Student: Which surface does this 80-residue minibinder cover on its target, an E3 ubiquitin-protein ligase from Clupeocephala, or possibly one domain of it?

The target is: MGSEQSKEKMYCTRYLNGNGPPSLADQAENGTSGHQINSKIVNGNQPDDGQMSITHLTRNVEGYPDCDTIQINFEFDDGIQTDKHPNPGQKYYGLKTVAFVPLNHQGTKVYRLLEIAFNHKLLFTVATTSTGEERVTFADIPLKTKESGGHDSFSYPDPNYLKTVKKILKSKGIE

The starting binder is: MRYRVRVTRISPDGREETDNEEKDPATDPYLMSLLTQLARQDPEAAALIRSGEPPSLSATIEDDEDGGDRYEVFLERLPQ

The predicted pose of the binder on its target:
């Protein structure tokens, strides 16, 4: 059962040296990266020592059969709660977890927005779990932590996830 | 292996925004995705990507979820 949320169309033109548009090196001085930093984003209370990295997976997540997957790796060490957390001065346990996005045009856009959210301390928080542990937990920005299985908010397939998470991130000033 | 990548976003009203950077497909998910998809769609592009010669490639990307925006991407492998 294939689910297709949007149709990405890509058209390719190949150039050999001398037969295509002017070299990008010759054009680089006329084009500059226009990155706008939105300083109005309100940071969350995610621990500052978190680490975020990626792994390219040569398999798909359920619902995106035509592309590979980006695995996003998150690591947090154990630490001490600050006044931004429920129990200042008490220890919390760290977390090592992963999230997944498809390696396609919309998935890479979502990845960039999640990276911005991570840097603004918005993806994770410190909370008391149902078992009474105080630890790093997911905040209110949804992440897909399972490549398949389909029946919960953290599993693929979910044909609306990329659109939904973009809207949530935009409501926090991340675009 | 590194690429010079120019991405131009063209809105339906004709406004353009261009980003022009050097990127490495081993660490940049956008370029990683682009090269992977081009290689799957086009055996000649796949051969060029593998070849070690400095090819240039261009792509146009349209997606229903982009509100009518169109992306024109031009990339050129940099010599090492």
């Amino acid at each position: 059962m294939g689910s297709e949320q949007s149709k990405e169309k890509m058209y390719c033109t190949r150039y050999l040296n001398g037969n295509g548009p002017p070299s990008l090196a010759d054009q680089a001085e006329n084009g500059t990266s226009g990155h706008q930093i939105n300083s109005k984003i309100v940071n969350g209370n995610q621990p500052d020592d978190g680490q975020m990295s990626i792994t390219h997976l040569t398999r798909n997540v359920e619902g995106y059969p035509d592309c590979d997957t980006i695995q996003i790796n998150f690591e947090f060490d154990d630490g001490i709660q600050t006044d931004k957390h429920p129990n200042p001065g008490q220890k919390y346990y760290g977390l090592k977890t992963v999230a997944f996005v498809p390696l396609n045009h919309q998935g890479t856009k979502v990845y960039r927005l999640l990276e911005i959210a991570f840097n603004h301390k918005l993806l994770f928080t410190v909370a008391t779990t149902s078992t009474g542990e105080e630890r790093v937990t997911f905040a209110d920005i949804p992440l897909k932590t399972k490549e398949s299985g389909g029946h919960d908010s953290f599993s693929y397939p979910d044909p609306n996830y990329l659109k939904t998470v973009k809207k949530i991130l935009k409501s926090k000033g991340i675009e | 292996m590194r690429y010079r990548v120019r991405v131009t976003r063209i809105s339906p009203d004709g406004r353009e925004e261009t980003d022009n950077e050097e990127k490495d497909p081993a660490t940049d998910p956008y370029l990683m995705s682009l090269l992977t998809q081009l290689a799957r769609q086009d055996p000649e592009a796949a051969a060029l990507i593998r070849s070690g010669e400095p090819p240039s490639l261009s792509a146009t990307i349209e997606d229903d979820e982009d509100g009518g925006d169109r992306y024109e991407v031009f990339l050129e492998r940099l010599p090492q």

Tutor: It covers a target strand running through Met10 and Arg14, a neighbouring patch around Leu103 and His105, and Leu24. The binder's third strand pairs with the target strand, while its first helix lies across the patch. All structures and outcomes here come from computational prediction, so real binding may differ.

Student: The starting binder is our baseline. What happens on mutating its Gln37 to Leu and Glu62 to Thr?

Tutor: Predicted affinity is much lower. In the baseline, Gln37 in the first helix rests against target Met10, and Glu62 pairs its backbone with target Lys9. The variant has no reliable placement, so neither mutation can be singled out.

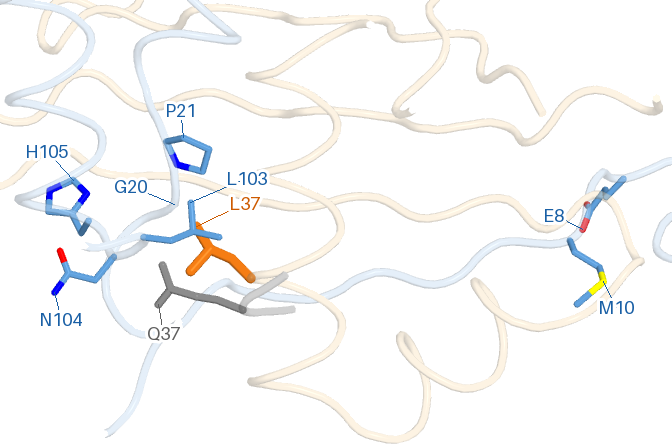
Gln37 to Leu near target Met10 and Leu103, with the old side chain gray, the new one orange and target residues blue. In every panel, a dashed line is a polar contact in that particular model; some don't hold up in repeat predictions, and the text doesn't count them.

Student: What about Arg4 to Ser with Glu44 to Val?

Tutor: This pair is expected to reduce affinity sharply. Arg4, in the first strand, touches target Leu24, and Glu44, in the second helix, forms a salt bridge with target Arg14. Serine's shorter reach and valine's lack of charge may both matter, though the modelled complex is too uncertain to tell.

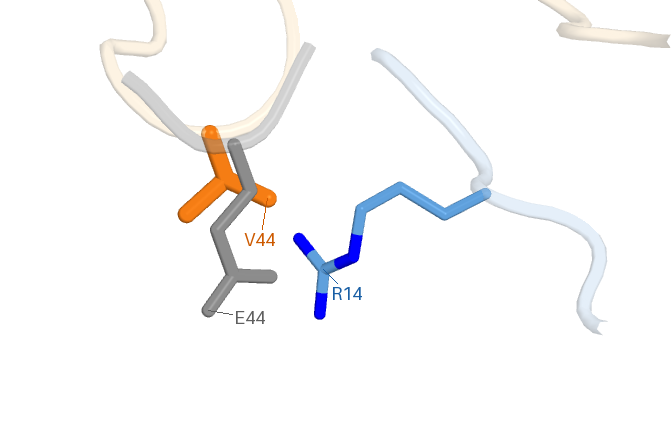
Glu44 to Val beside target Arg14.

Student: And Asp42 to Asn, Glu44 to Ala and Phe74 to His?

Tutor: Predicted affinity is far lower, with no dependable binding arrangement. Both acids that pair with target Arg14 become neutral. Phe74, in the fourth strand, lies against target Tyr15, Pro21 and Leu24, a greasy surface that probably suits polar histidine less well.

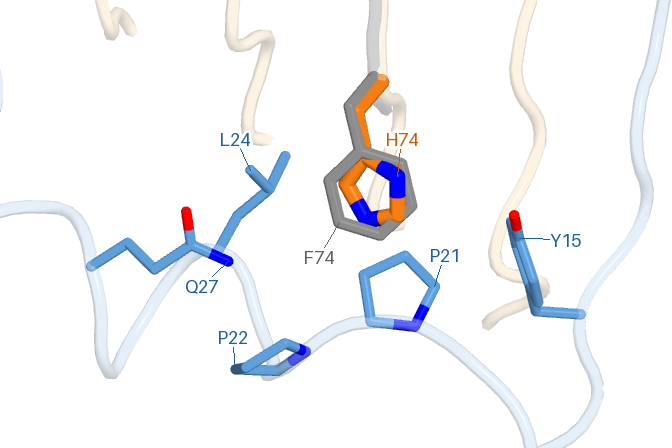
Phe74 to His, laid onto the earlier design's pose, near target Tyr15, Pro21 and Leu24.

Student: How do Ser33 to Phe and Ser56 to Glu fare?

Tutor: They are expected to enhance affinity greatly, and both enter the baseline. Ser33, in the first helix, hydrogen-bonds to the backbone of target Leu103. Phenylalanine trades that bond for broad packing against target Glu8, Leu103, Asn104, His105 and Thr108, and binder Tyr30 now reaches that histidine too. Glu56 only grazes the target, whereas serine pairs its backbone with target Tyr15. Surface buried by the new ring is the likelier cause, although the step doesn't isolate it.

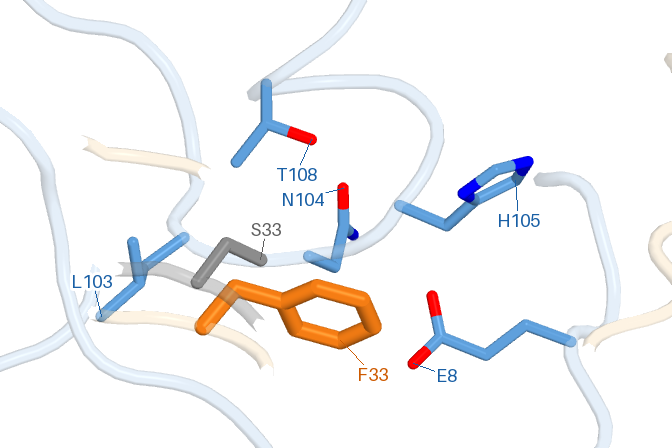
Ser33 to Phe among target Glu8, Leu103, Asn104, His105 and Thr108.

Student: What follows from Asn20 to Asp, Met32 to Asn and Asp64 to Asn?

Tutor: Much lower predicted affinity, and no trustworthy placement. Binder positions 20 and 64 are at the fringe of the interface, but Met32 sits against target His56 and Leu103. A short, polar asparagine plausibly fills that space poorly.

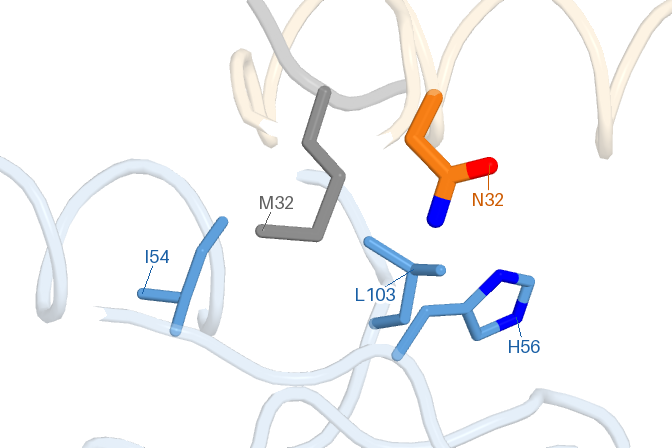
Met32 to Asn near target Ile54, His56 and Leu103.

Student: Take Pro55 to Phe, Glu62 to Thr and Glu65 to Asp. What changes?

Tutor: Predicted affinity is higher, and all three carry forward. In a binder loop, Asp65 keeps the salt bridge to target Lys163 and adds one to target Lys7, which may explain the gain. Thr62 preserves backbone pairing with target Lys9, and position 55 makes no consistent contact either way. Thr62 also appears in the first step, so a losing combination can contain a tolerable mutation.

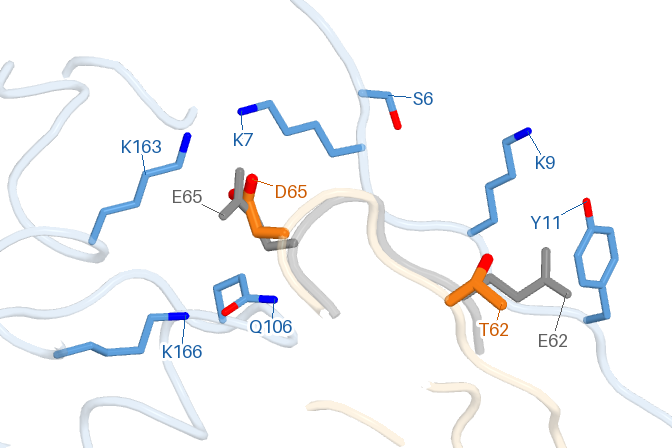
Glu65 to Asp and Glu62 to Thr near target Lys7, Lys9 and Lys163.

Student: What do Pro29 to Leu and Glu76 to Asp do?

Tutor: They are expected to reduce affinity. Pro29, in the first helix, nestles against target Ile54, Ile70 and Tyr111; leucine exchanges the Ile54 contact for target Thr108. The shorter Asp76 loses a hydrogen bond to target Ser23. Binder Glu56, whose backbone pairs with target Tyr15 in this baseline, also lets go.

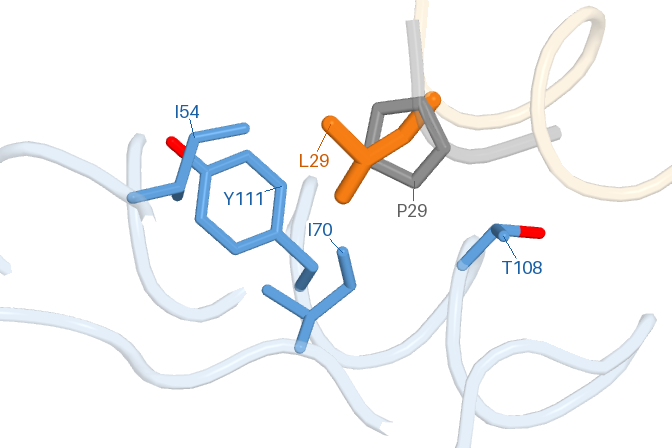
Pro29 to Leu beside target Ile54, Ile70, Thr108 and Tyr111.

Student: How about Phe33 to His, Glu44 to Lys and Ile61 to Val?

Tutor: Predicted affinity is much lower, and the binder sits differently. His33 loses the ring's contacts with target Glu8 and Met10. Lys44 cannot form the salt bridge with target Arg14 and may repel it. Position 61, in the third strand, moves from target Met10 and His105 to target Leu16 and Gly18.

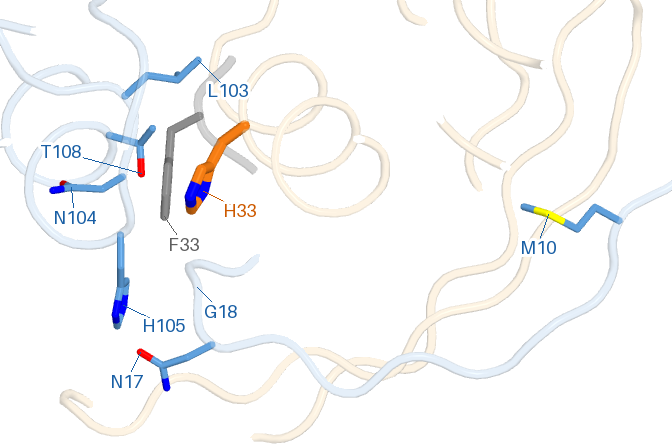
Phe33 to His with target Met10, Leu103, Asn104, His105 and Thr108.

Student: And Pro29 to Ile, Gln37 to Arg and Glu44 to Arg?

Tutor: These are expected to reduce affinity greatly, leaving no clear arrangement. Arg44 would face a like charge in target Arg14, Arg37 would bring charge beside target Met10, and isoleucine may fit proline's niche poorly.

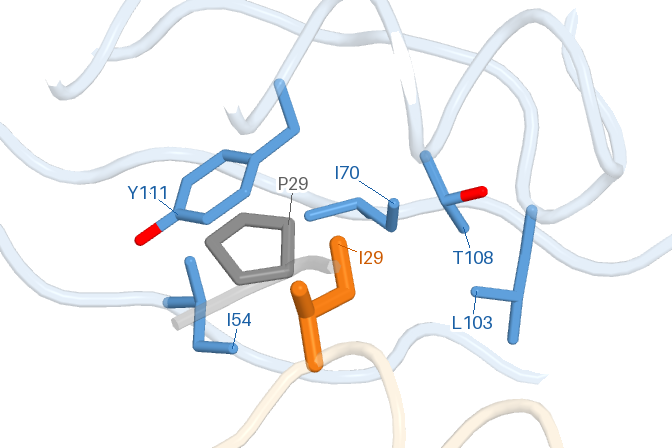
Pro29 to Ile near target Ile54, Ile70 and Tyr111.

Student: What comes of Pro29 to Ser, Phe33 to Leu and Asp63 to Ser?

Tutor: Far lower predicted affinity, with the binder repositioned. Ser29 retains only target Tyr111, and Leu33 loses target Glu8, Met10 and His105. Position 63 hydrogen-bonds to target Asn19 instead of Gln106. The smaller side chains probably anchor the first helix less well.

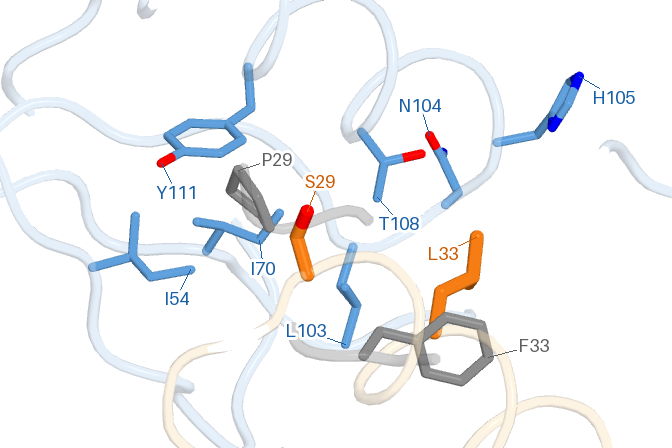
Phe33 to Leu and Pro29 to Ser near target Ile70, Leu103, His105 and Tyr111.

Student: What is the effect of Leu38 to Ile and Glu56 to Ala?

Tutor: Predicted affinity is essentially unchanged, so the baseline stays. Ile38, in the first helix, keeps target Cys12 but loses Met10. Ala56 gives up packing against target Tyr15 yet retains their backbone hydrogen bond, suggesting that the glutamate side chain adds little.

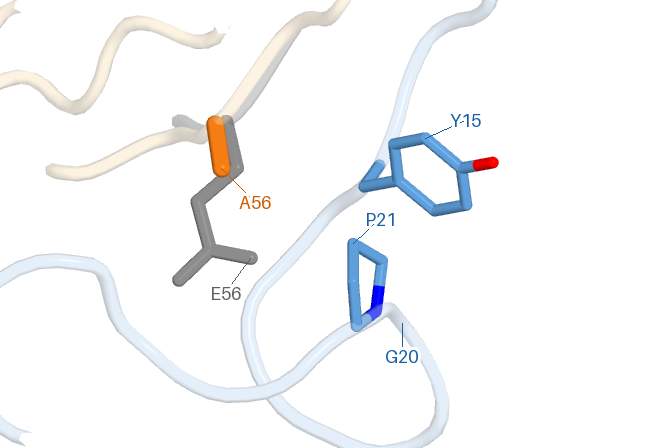
Glu56 to Ala near target Tyr15, Gly20 and Pro21.

Student: What about Glu17 to Leu and Asp19 to Ala?

Tutor: They are expected to reduce affinity substantially. Neither second-strand acid has a lasting target contact, while their replacements touch target Glu29 and Ala28, respectively, in a different binding arrangement. The original contacts don't explain this loss.

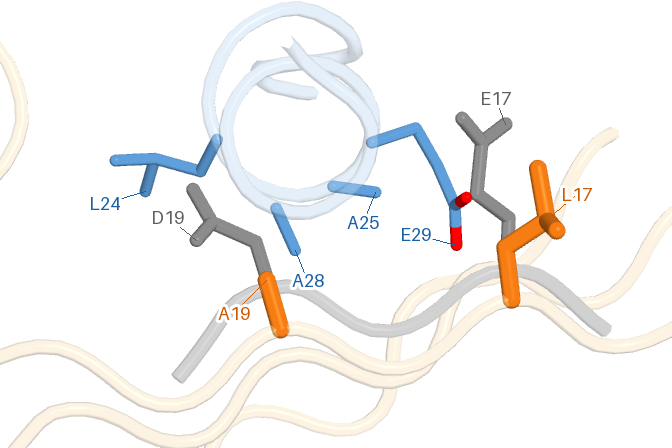
Asp19 to Ala and Glu17 to Leu near target Ala28 and Glu29, with the old binder laid onto the new pose.

Student: And Phe33 to Thr, Thr60 to Tyr and Tyr71 to Thr?

Tutor: Predicted affinity is far lower, and the placement is uncertain. The binder loses the rings at 33 and 71, which both touch target His105, along with Tyr71's hydrogen bond to target Lys109. Threonine is probably too small to substitute, and tyrosine at 60 might disturb strand pairing with target Tyr11.

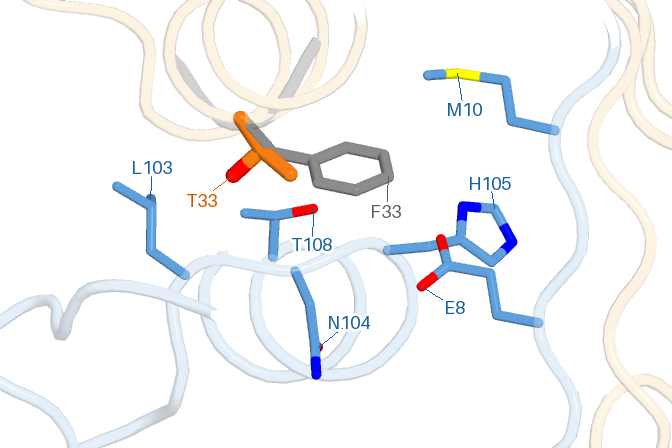
Phe33 to Thr near target Met10, Leu103 and His105.

Student: How do Arg4 to Asp, Thr60 to Trp and Asp65 to Asn compare with the baseline?

Tutor: Their predicted affinity is much lower, with no convincing complex. Asp4 is shorter and opposite in charge beside target Leu24, and Asn65 cannot form salt bridges with target Lys7 and Lys163. Bulky tryptophan also replaces a strand-favoring threonine opposite target Tyr11. Any of these could contribute.

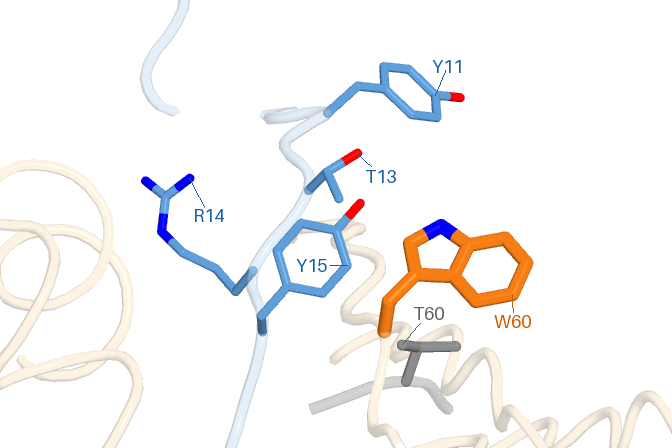
Thr60 to Trp beside target Tyr11, Thr13, Arg14 and Tyr15.

Student: What happens with Glu44 to Asp and Ile61 to Ala?

Tutor: This step is expected to reduce affinity sharply, and the binder finds no definite position. Aspartate keeps the charge but may fall short of target Arg14, while alanine probably leaves a gap against target Met10 and His105.

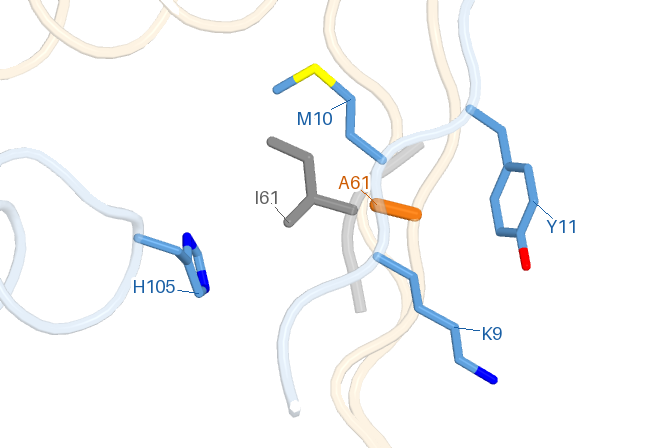
Ile61 to Ala, laid onto the earlier design's pose, near target Met10 and His105.

Student: And Met32 to Ile with Ile61 to Phe?

Tutor: Predicted affinity is higher, making this the baseline. Ile32 still meets target His56 and Leu103, and Phe61 still meets target Met10 and His105, perhaps with a snugger fit, though their effects can't be separated. Elsewhere, binder Glu44 leaves its salt bridge with target Arg14 to lie against target Tyr15, which also gains a hydrogen bond from binder Asp42. Binder Glu56 pairs its backbone with target Leu16, while binder Tyr30 loses a hydrogen bond to target His105.

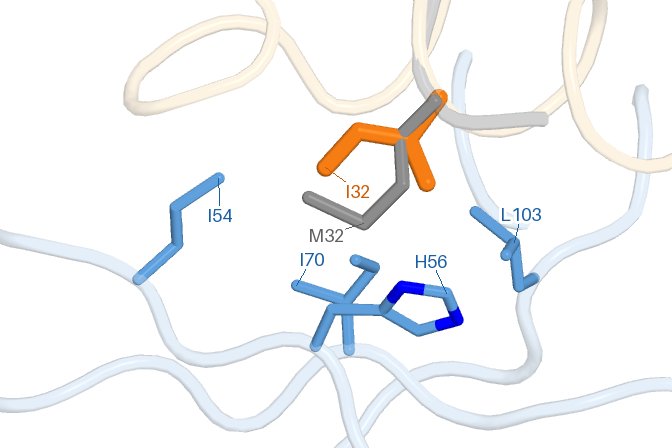
Met32 to Ile near target Ile54, His56, Ile70 and Leu103.

Student: Which design is best overall?

Tutor: This baseline, whose predicted affinity is far higher than the starting binder's. It carries Met32 to Ile, Ser33 to Phe, Pro55 to Phe, Ser56 to Glu, Ile61 to Phe, Glu62 to Thr and Glu65 to Asp, and its interface is modelled with confidence.

Its sequence is: MRYRVRVTRISPDGREETDNEEKDPATDPYLIFLLTQLARQDPEAAALIRSGEPFELSATFTDDDDGGDRYEVFLERLPQ

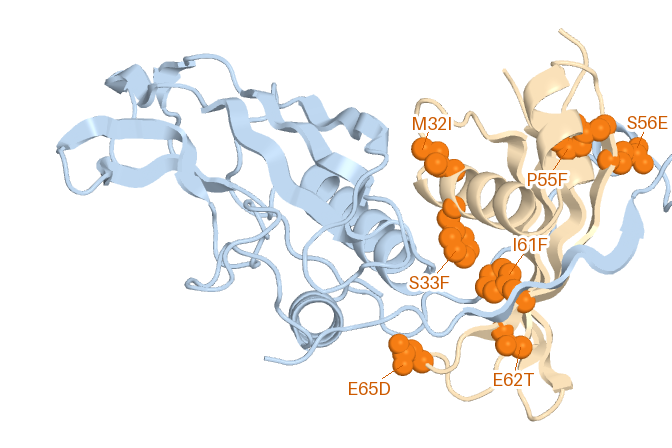
The final complex, with the target pale blue, the binder pale orange and side chains that differ from the start as orange spheres.

Student: So what does this target want from a binder?

Tutor: The predictions favor a hydrophobic helix face, with binder Pro29 against target Ile54, Ile70 and Tyr111, and binder Ile32 and Phe33 around target Leu103. They favor backbone pairing along binder positions 56 to 62, with a large nonpolar side chain at 61 against target Met10 and His105. Acids at binder 65 and 66 suit the nearby target lysines, and binder Phe74 covers target Pro21.

They disfavor combinations that put small or polar residues at binder 29, 32 or 33, shrink 61, add bulky rings at 60, or strip the acids from 17 and 19. Every step replacing binder Glu44 also has much lower predicted affinity, although the best design lacks its salt bridge. Since these mutations all come in groups, each single-position preference remains an inference.